# Substitutions in a minibinder for an HPt domain-containing protein

The target is an HPt domain-containing protein from Eubacteriales.

Target sequence: MITKEFCDEWDGVGLNVKDMIEHFMDSESMFLKYLYKFFDSADSVVLELTSAAEREDYQQMLFSAHALKGLAGNIGLNGVFLPAKKIVDDIRSGDHSQCGEEFRKLQENYYKAAGIAKKYKQA

Starting binder sequence: GMEHVFELIAKLRKAADEAEKAGKSKEEAFNAFQKIMKEELKKNETPALIDAAFALVSDLRQVLFGADPPEFYDMVRKALDKAEEEAKKLS

Backbone model:
């Protein structure tokens, strides 16, 4: 059952659980299935982005952030989606000046979200 | 049991082609896809159709948030191709 505590924790990383259930055709179980599935595939992409950011490899950052943009947007994880989108938009416009800061926001919010997912995935 | 899944995919392909020809935004196109998926599930809630529809919700939302025109419609068709391939495996 989706509790207020569960919803409040996800709100903290920019995910509105009730809105996302509606986008998943009012199916709580299907939204949760795809929410948890996100972490199965996103972890490797975040690691690739981390490596690219450390090397200041902006073309690899663009590639990895673009993948995260779609993955995070699908499940409404705005704490990851918005920084990913900003990185993509900035690099496409030739502006690398905020990429490091946006990456750090993305990384922080991703691992907070992963921690929430781990807490609630199994009873 | 896969007849309804192939019918859903065909309707979504037609909707994607029509939206692209009409110059619809990706948001307008996605709203049409979602309406079709909801309508088809109301007609027939088989396990196969439920699974396919929700996989498509996820894949099409990923396209919606990850791609822009002109790339968007090609990526929609790629997601529909994937759904069709999965349905053929289960047939």
């Amino acid at each position: 059952m989706i509790t207020k505590e569960f919803c409040d924790e996800w709100d903290g990383v920019g995910l509105n659980v009730k809105d996302m259930i509606e986008h998943f055709m009012d199916s709580e179980s299907m939204f949760l299935k795809y929410l948890y599935k996100f972490f199965d595939s996103a972890d490797s992409v975040v690691l690739e982005l981390t490596s690219a950011a450390e090397r200041e490899d902006y073309q690899q950052m663009l590639f990895s952030a673009h993948a995260l943009k779609g993955l995070a947007g699908n499940i409404g994880l705005n704490g990851v989606f918005l920084p990913a989108k900003k990185i993509v938009d900035d690099i496409r416009s030739g502006d690398h000046s905020q990429c490091g800061e946006e990456f750090r926001k993305l990384q922080e919010n991703y691992y907070k979200a992963a921690g929430i997912a781990k807490k609630y995935k199994q009873a | 049991g896969m007849e309804h899944v192939f019918e859903l995919i065909a309707k979504l392909r037609k909707a994607a082609d029509e939206a692209e020809k009409a110059g619809k935004s990706k948001e307008e196109a996605f709203n049409a896809f979602q309406k079709i998926m909801k309508e088809e599930l109301k007609k027939n809630e088989t396990p196969a159709l439920i699974d396919a529809a929700f996989a498509l919700v996820s894949d099409l939302r990923q396209v919606l948030f990850g791609a822009d025109p002109p790339e968007f419609y090609d990526m929609v068709r790629k997601a529909l191709d994937k759904a069709e391939e999965e349905a053929k495996k289960l047939s």

All structures and outcomes here are model predictions rather than measurements, and real binding may differ.

## Step 1: F65H

Q: Binder Phe65, in helix 3, rests against target Gly73 and Phe81. How does histidine compare with the baseline, the best design so far?

A: Predicted affinity is much lower, so the baseline stays. The model cannot place the variant confidently. A smaller, more polar ring probably suits this nonpolar patch poorly.

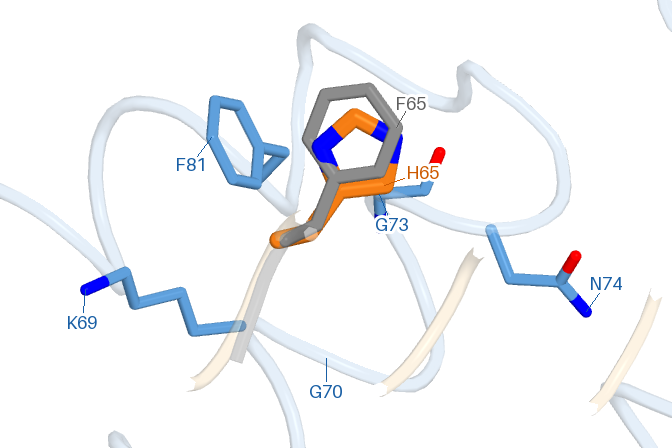
F65H is overlaid on the earlier pose near target Gly73 and Phe81, with the old side chain gray, the new one orange and target residues blue. In every panel, a dashed line is a polar contact in that particular model; the text follows the consensus of the predictions, so the two can differ.

## Step 2: D51E

Q: Binder Asp51, in helix 3, only grazes target Met30. What happens when this acidic side chain is lengthened?

A: Predicted affinity is higher, and D51E joins the baseline. Glu51 forms a salt bridge with target Lys33, plausibly because the extra methylene brings its negative charge within reach.

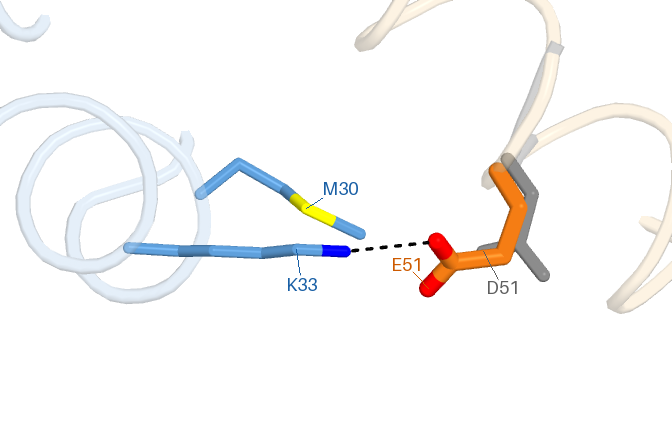
D51E is shown with target Met30 and Lys33.

## Step 3: Q34R

Q: In helix 2, binder Gln34 hydrogen-bonds to the backbone of target His23. What does arginine do here?

A: It gives lower predicted affinity and is dropped. Arg34 forms a salt bridge with target Glu22 and leans on His23, but loses the backbone bond. An exposed charge pair may not repay that loss.

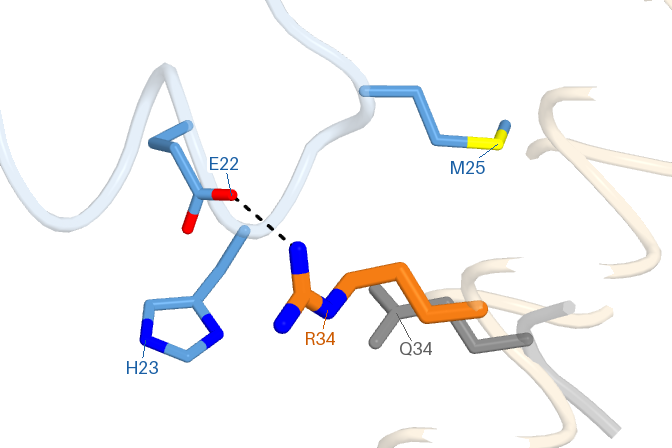
Q34R appears beside target Glu22, His23 and Met25.

## Step 4: M37I, E45Q and V57L

Q: Binder Met37 in helix 2 brushes target Met25, Glu45 in a loop has no lasting contact, and Val57 in helix 3 meets target Phe24 and Met25. How do isoleucine, glutamine and leucine fare in their places?

A: Together they yield higher predicted affinity, and all are carried forward. Ile37 and Leu57 both sit against target Met25, while Gln45 stays out of contact. Binder Arg61 gains a hydrogen bond to the target His23 backbone as Gln34 loses its own, and gives up contacts with target Phe24 and Gly73. A closer hydrophobic fit around Met25 may help, but no single substitution can be credited.

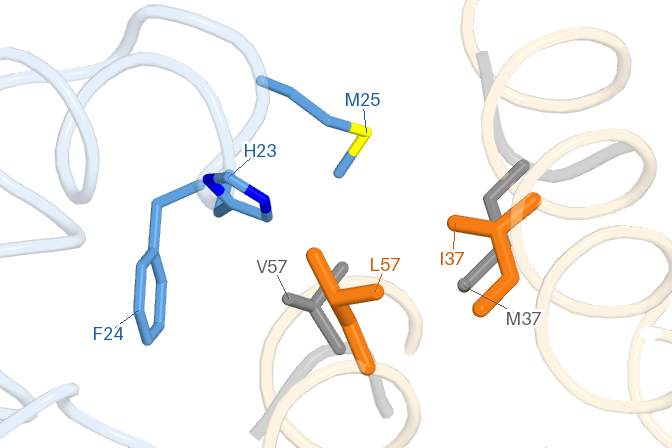
V57L and M37I are shown with target His23, Phe24 and Met25.

## Step 5: R61Y, F65L and D68L

Q: Binder Arg61 in helix 3 contacts target His23 and Asn74, Phe65 covers target Gly73 and Phe81, and Asp68 in a loop skims target Lys69 and Arg92. What follows from tyrosine at 61 and leucine at the other two?

A: The set is discarded, with much lower predicted affinity and no reliable binding pose. Losing arginine's hydrogen-bonding group, an aromatic ring and an acid near basic target residues could each contribute.

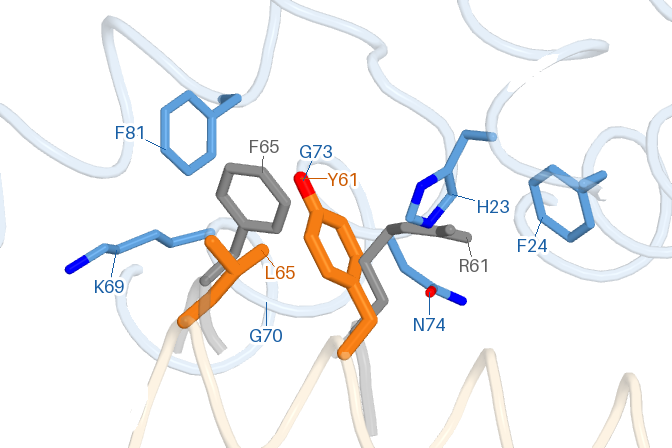
R61Y and F65L are drawn near target His23, Phe24, Gly73, Asn74 and Phe81.

## Step 6: Q34R

Q: In the present baseline, binder Gln34 makes only slight contact with target His23. How does arginine fare in this setting?

A: Predicted affinity is about the same, and Gln34 stays. Arg34 lies against target His23 and hydrogen-bonds to it and to the Glu22 backbone. Binder Arg61 shifts its backbone partners from target His23 to Gly73 and Asn74, and binder Leu41 leaves target Met25. Unlike in step 3, glutamine has no hydrogen bond to lose, which may explain the milder result.

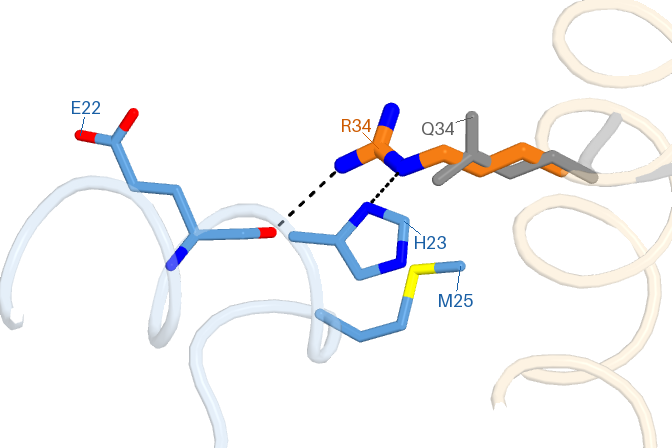
Q34R is shown with target Glu22, His23 and Met25.

## Step 7: I37W, K38W and Q62S

Q: Binder Ile37 and Lys38 in helix 2 flank target Met25, while Gln62 in helix 3 lies along target Gly70, Leu71 and Asn74. What do two tryptophans and a serine do?

A: Predicted affinity is far lower, the pose becomes uncertain, and none is kept. The tryptophans may crowd Met25 and serine may be too short to reach the target helix, but these effects cannot be separated.

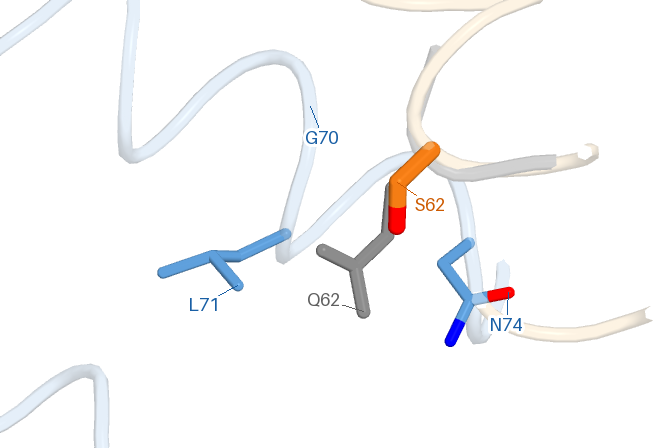
Q62S appears beside target Gly70, Leu71 and Asn74.

## Step 8: L49E

Q: Binder Leu49, in helix 3, has no persistent contact with the target. What is the effect of glutamate?

A: The result is higher predicted affinity, and L49E enters the baseline. Glu49 makes no persistent contact either. Elsewhere, binder Leu57 and Arg61 settle against target Phe24, and Arg61 trades its bond to the target His23 backbone for one to the Asn74 backbone. The benefit seems indirect, and the contacts do not reveal how it arises.

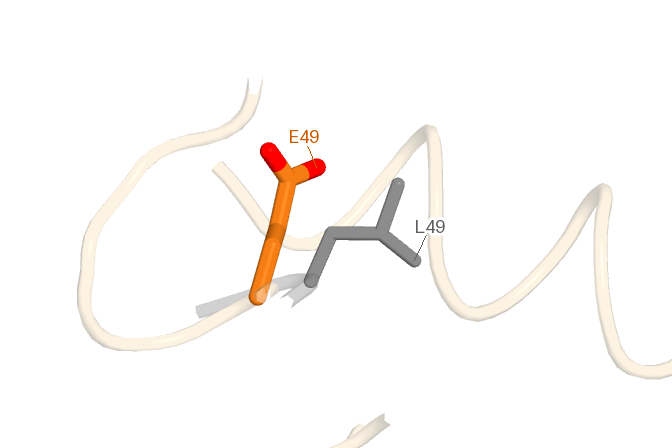
L49E is shown with no target residue close enough to draw.

## Step 9: L57Y

Q: Binder Leu57 nestles against target Phe24 and Met25. What does tyrosine do in this space?

A: Predicted affinity is essentially unchanged, so leucine remains. Tyr57 keeps both contacts, reaches target His23 and hydrogen-bonds to its backbone, while binder Arg61 no longer leans on His23. The site appears to accept a larger residue, with gains and losses perhaps cancelling.

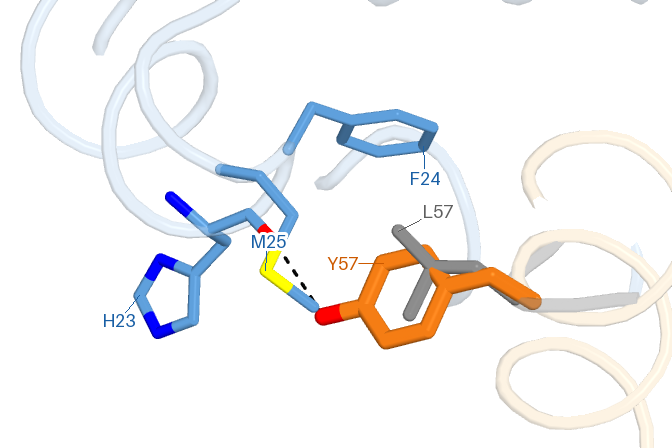
L57Y is drawn with target His23, Phe24 and Met25.

## Step 10: I37F, L41M and R61A

Q: Binder Ile37 and Leu41, both in helix 2, touch target Met25. Binder Arg61 lies against target His23, Phe24 and Asn74 and hydrogen-bonds to Gly73 and Asn74. How do phenylalanine, methionine and alanine compare?

A: They give much lower predicted affinity and are set aside. Phe37 still meets Met25, Met41 loses steady contact, and Ala61 touches only Asn74. Binder Phe30 reaches target His23, while binder Leu57 leaves Phe24. Losing arginine's hydrogen bonds is a likely contributor, though it is not tested alone.

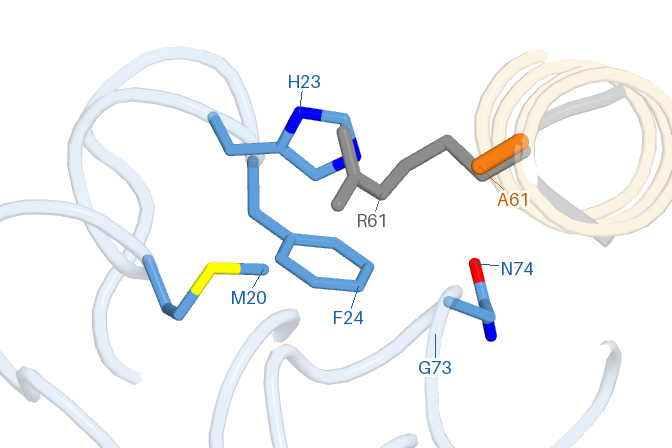
R61A is shown among target His23, Phe24, Gly73 and Asn74.

## Step 11: L57A

Q: Binder Leu57 sits against the target's Phe24–Met25 loop. What happens when it is shortened to alanine?

A: Predicted affinity is far lower, and the baseline holds. Ala57 has no steady target contact, though binder Arg61 gains a bond to the target His23 backbone. Since valine, leucine and tyrosine all reach this loop, the position probably needs more hydrophobic bulk than a methyl group offers.

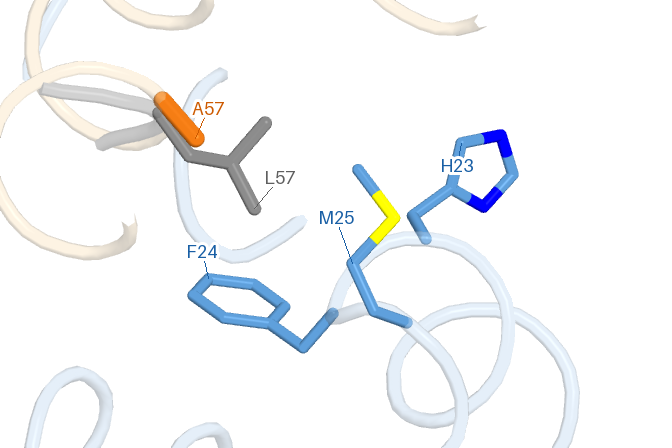
L57A appears beside target His23, Phe24 and Met25.

## Step 12: E51D

Q: Binder Glu51 forms a salt bridge with target Lys33. What does a return to aspartate do?

A: Predicted affinity hardly moves, and Glu51 is retained. Asp51 only brushes target Met30, Lys33 and Tyr34. Set beside step 2, this suggests that the bridge's value depends on the rest of the design and that it is dispensable here.

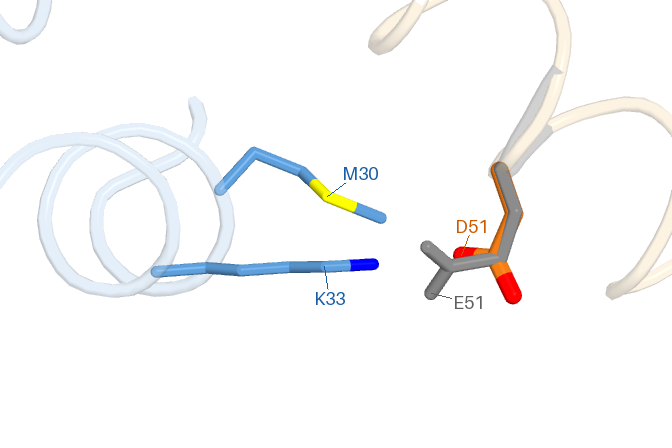
E51D is shown with target Met30 and Lys33.

## Step 13: F65L

Q: Binder Phe65 covers target Gly73 and Phe81. How does leucine fare as the only substitution?

A: Much lower predicted affinity rules it out. Leu65 still touches both residues, and its backbone hydrogen-bonds to target Lys69. Binder Arg61 bonds to the target His23 backbone but stops leaning on that residue, while binder Ile37 and Leu57 lose target Met25 and Phe24, respectively. With histidine also faring poorly, the patch seems to want a ring that is both flat and nonpolar, able to lie close over glycine.

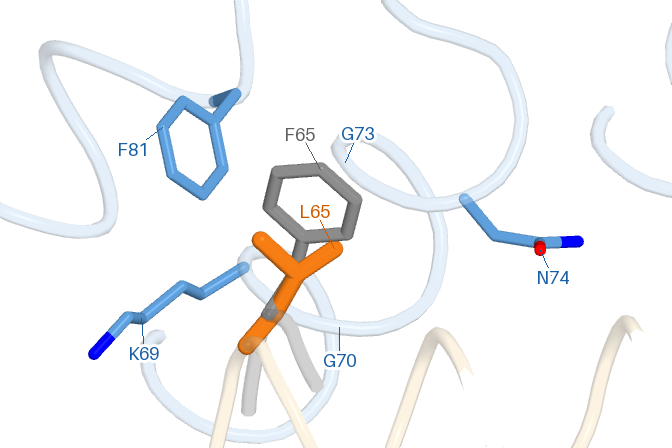
F65L is drawn with target Lys69, Gly73 and Phe81.

## Step 14: L41R, F54L and F65M

Q: Binder Leu41 touches target Met25, Phe54 in helix 3 fits among target Phe24, Met25, Ser27 and Met30, and Phe65 meets target Gly73 and Phe81. What comes of arginine, leucine and methionine, respectively?

A: The combination has far lower predicted affinity and is dropped. No trustworthy pose emerges. Removing both rings and placing a charge beside Met25 could all weaken the hydrophobic fit, in unknown shares.

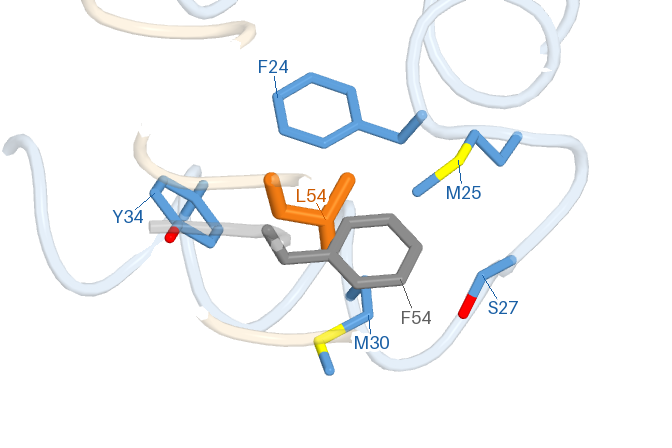
F54L is shown among target Phe24, Met25, Ser27 and Met30.

## Step 15: S58L

Q: Binder Ser58, in helix 3, rests against target Tyr34 and hydrogen-bonds to target Asn74. What does leucine do here?

A: Predicted affinity is much lower, so serine stays. Leu58 touches target Phe24 and Tyr34 but bonds to Asn74 only through its own backbone. Binder Ala55 loses its backbone bond to target Tyr34, and binder Leu57 and Arg61 slip off target Phe24 and His23, respectively. The larger side chain probably disturbs a tight fit.

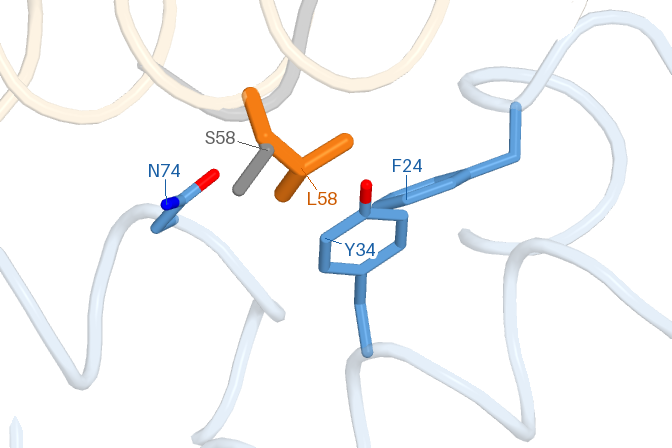
S58L appears with target Phe24, Tyr34 and Asn74.

## Step 16: F54Y

Q: Binder Phe54 is surrounded by target Phe24, Met25, Ser27 and Met30. What is the effect of adding a hydroxyl to its ring?

A: Predicted affinity is lower, and Phe54 is kept. Tyr54 hydrogen-bonds to the target Phe24 backbone but loses Ser27. Binder Leu57 leaves Phe24, and binder Arg61 switches from the target Asn74 backbone to that of His23. Accommodating a polar group in this largely nonpolar site may cost more than the new bond returns.

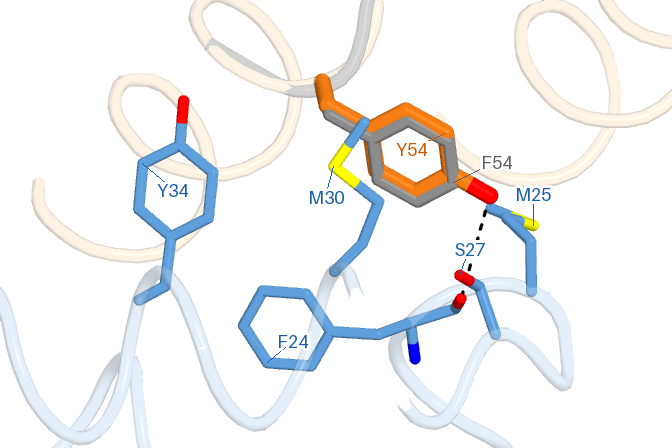
F54Y is drawn among target Phe24, Met25, Ser27 and Met30.

## Step 17: Q34Y, L41D and R61K

Q: Binder Gln34 and Leu41 both touch target Met25, while Arg61 spans target His23, Phe24, Gly73 and Asn74. How do tyrosine, aspartate and lysine compare?

A: With far lower predicted affinity, none is adopted. Tyr34 touches target His23 and Met25 and bonds to the Glu22 and Met25 backbones, and Asp41 stays against Met25. Lys61 keeps Phe24 and Asn74 but loses His23 and Gly73, while binder Leu57 leaves Phe24. Lysine's more limited hydrogen bonding and an acid beside methionine are both plausible costs.

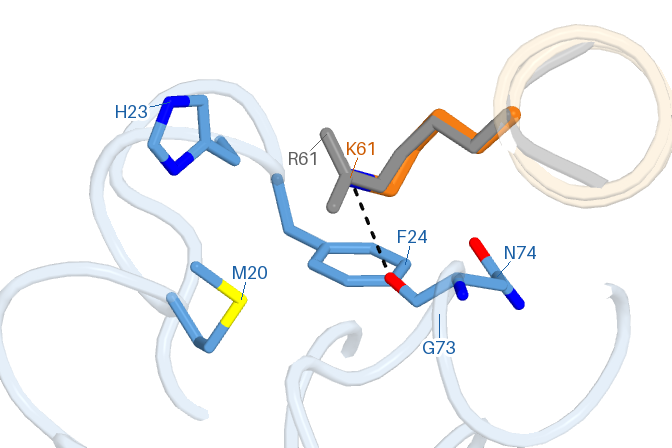
R61K is shown with target His23, Phe24, Gly73 and Asn74.

## Step 18: Q34I, S58Q and Q62Y

Q: Binder Gln34 touches target Met25, Ser58 contacts target Tyr34 and Asn74, and Gln62 lies along target Gly70 and Asn74. What do isoleucine, glutamine and tyrosine bring?

A: Predicted affinity is much lower, leaving the baseline in place. Ile34 keeps Met25, Gln58 adds target Phe24 while still bonding to Asn74, and Tyr62 meets target Gly70 and Leu71. Binder Leu57 and Arg61 both lose Phe24, though Arg61 bonds to the target His23 backbone. Crowding at 58 would fit step 15, but the other substitutions may also matter.

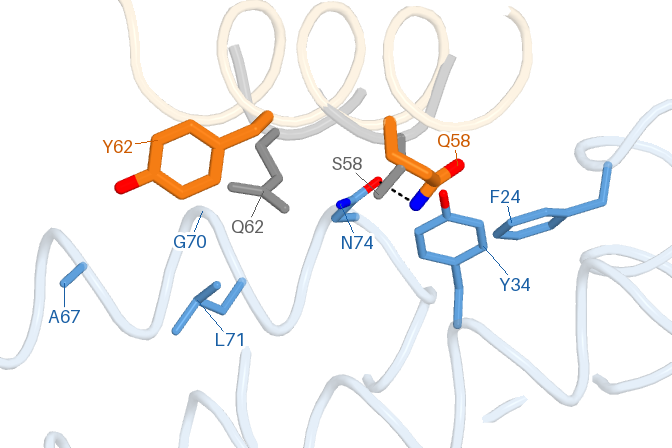
Q62Y and S58Q are drawn with target Phe24, Tyr34, Gly70, Leu71 and Asn74.

## Step 19: I50L, E51T and R61I

Q: In helix 3, binder Ile50 grazes target Met30, Glu51 pairs with target Lys33, and Arg61 hydrogen-bonds to target Gly73 and Asn74. What follows from leucine, threonine and isoleucine?

A: Far lower predicted affinity excludes the set, and the model finds no dependable pose. Because the Lys33 bridge is dispensable in step 12, suspicion falls on isoleucine at 61, whose side chain cannot hydrogen-bond, although that substitution is not isolated.

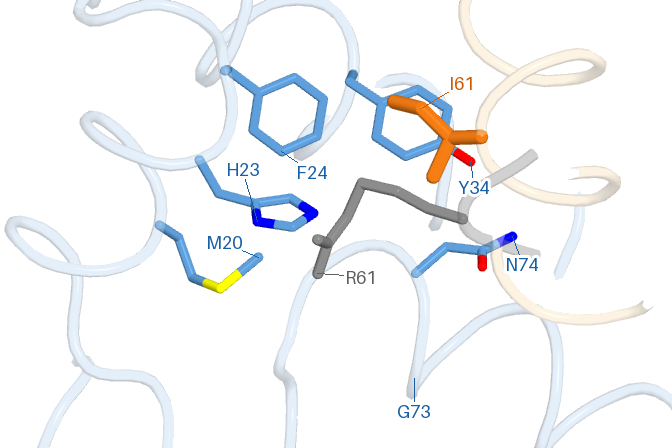
R61I appears among target His23, Phe24, Gly73 and Asn74.

## The final design

The best design is the baseline from step 8, carrying M37I, E45Q, L49E, D51E and V57L. Its interface is modelled confidently, and its predicted affinity is much higher than that of the starting binder.

Final binder sequence: GMEHVFELIAKLRKAADEAEKAGKSKEEAFNAFQKIIKEELKKNQTPAEIEAAFALLSDLRQVLFGADPPEFYDMVRKALDKAEEEAKKLS

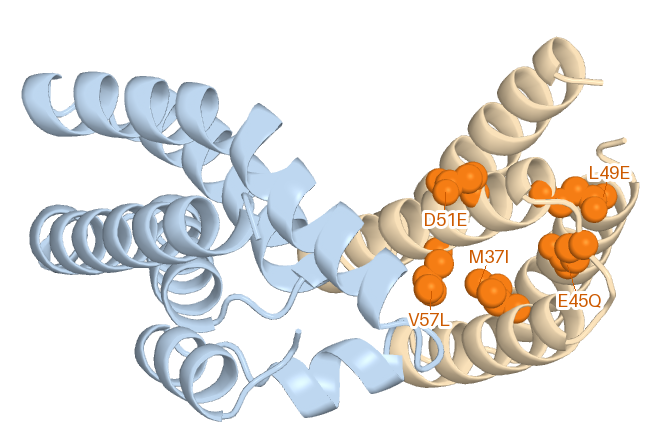
The whole final complex is shown with the target pale blue, the binder pale orange and side chains that differ from the start as orange spheres.

## What this target wants from a binder

The predictions favor hydrophobic cover for the target's Phe24–Met25 loop. In the binder, that means phenylalanine rather than tyrosine at 54 and a sizeable residue such as leucine or tyrosine at 57, with Ile37, Lys38 and Leu41 lining the loop's methionine. They also favor binder Phe65 over target Gly73 and Phe81.

Between these patches, the preferred binder residues are a small serine at 58 and arginine at 61, both hydrogen-bonding to target Asn74, with Gln62 alongside. The case for Arg61 and Gln62 rests on combined substitutions only. At the edges, binder Glu51 and Asp68 pair with target Lys33 and Arg92, although the first bridge appears optional and the second is never tested alone. Binder Glu49 is favored without any steady target contact.

The predictions argue against histidine or leucine at binder position 65, alanine at 57 and extra bulk at 58. They also discourage chasing a new hydrogen bond or salt bridge at the expense of existing contacts.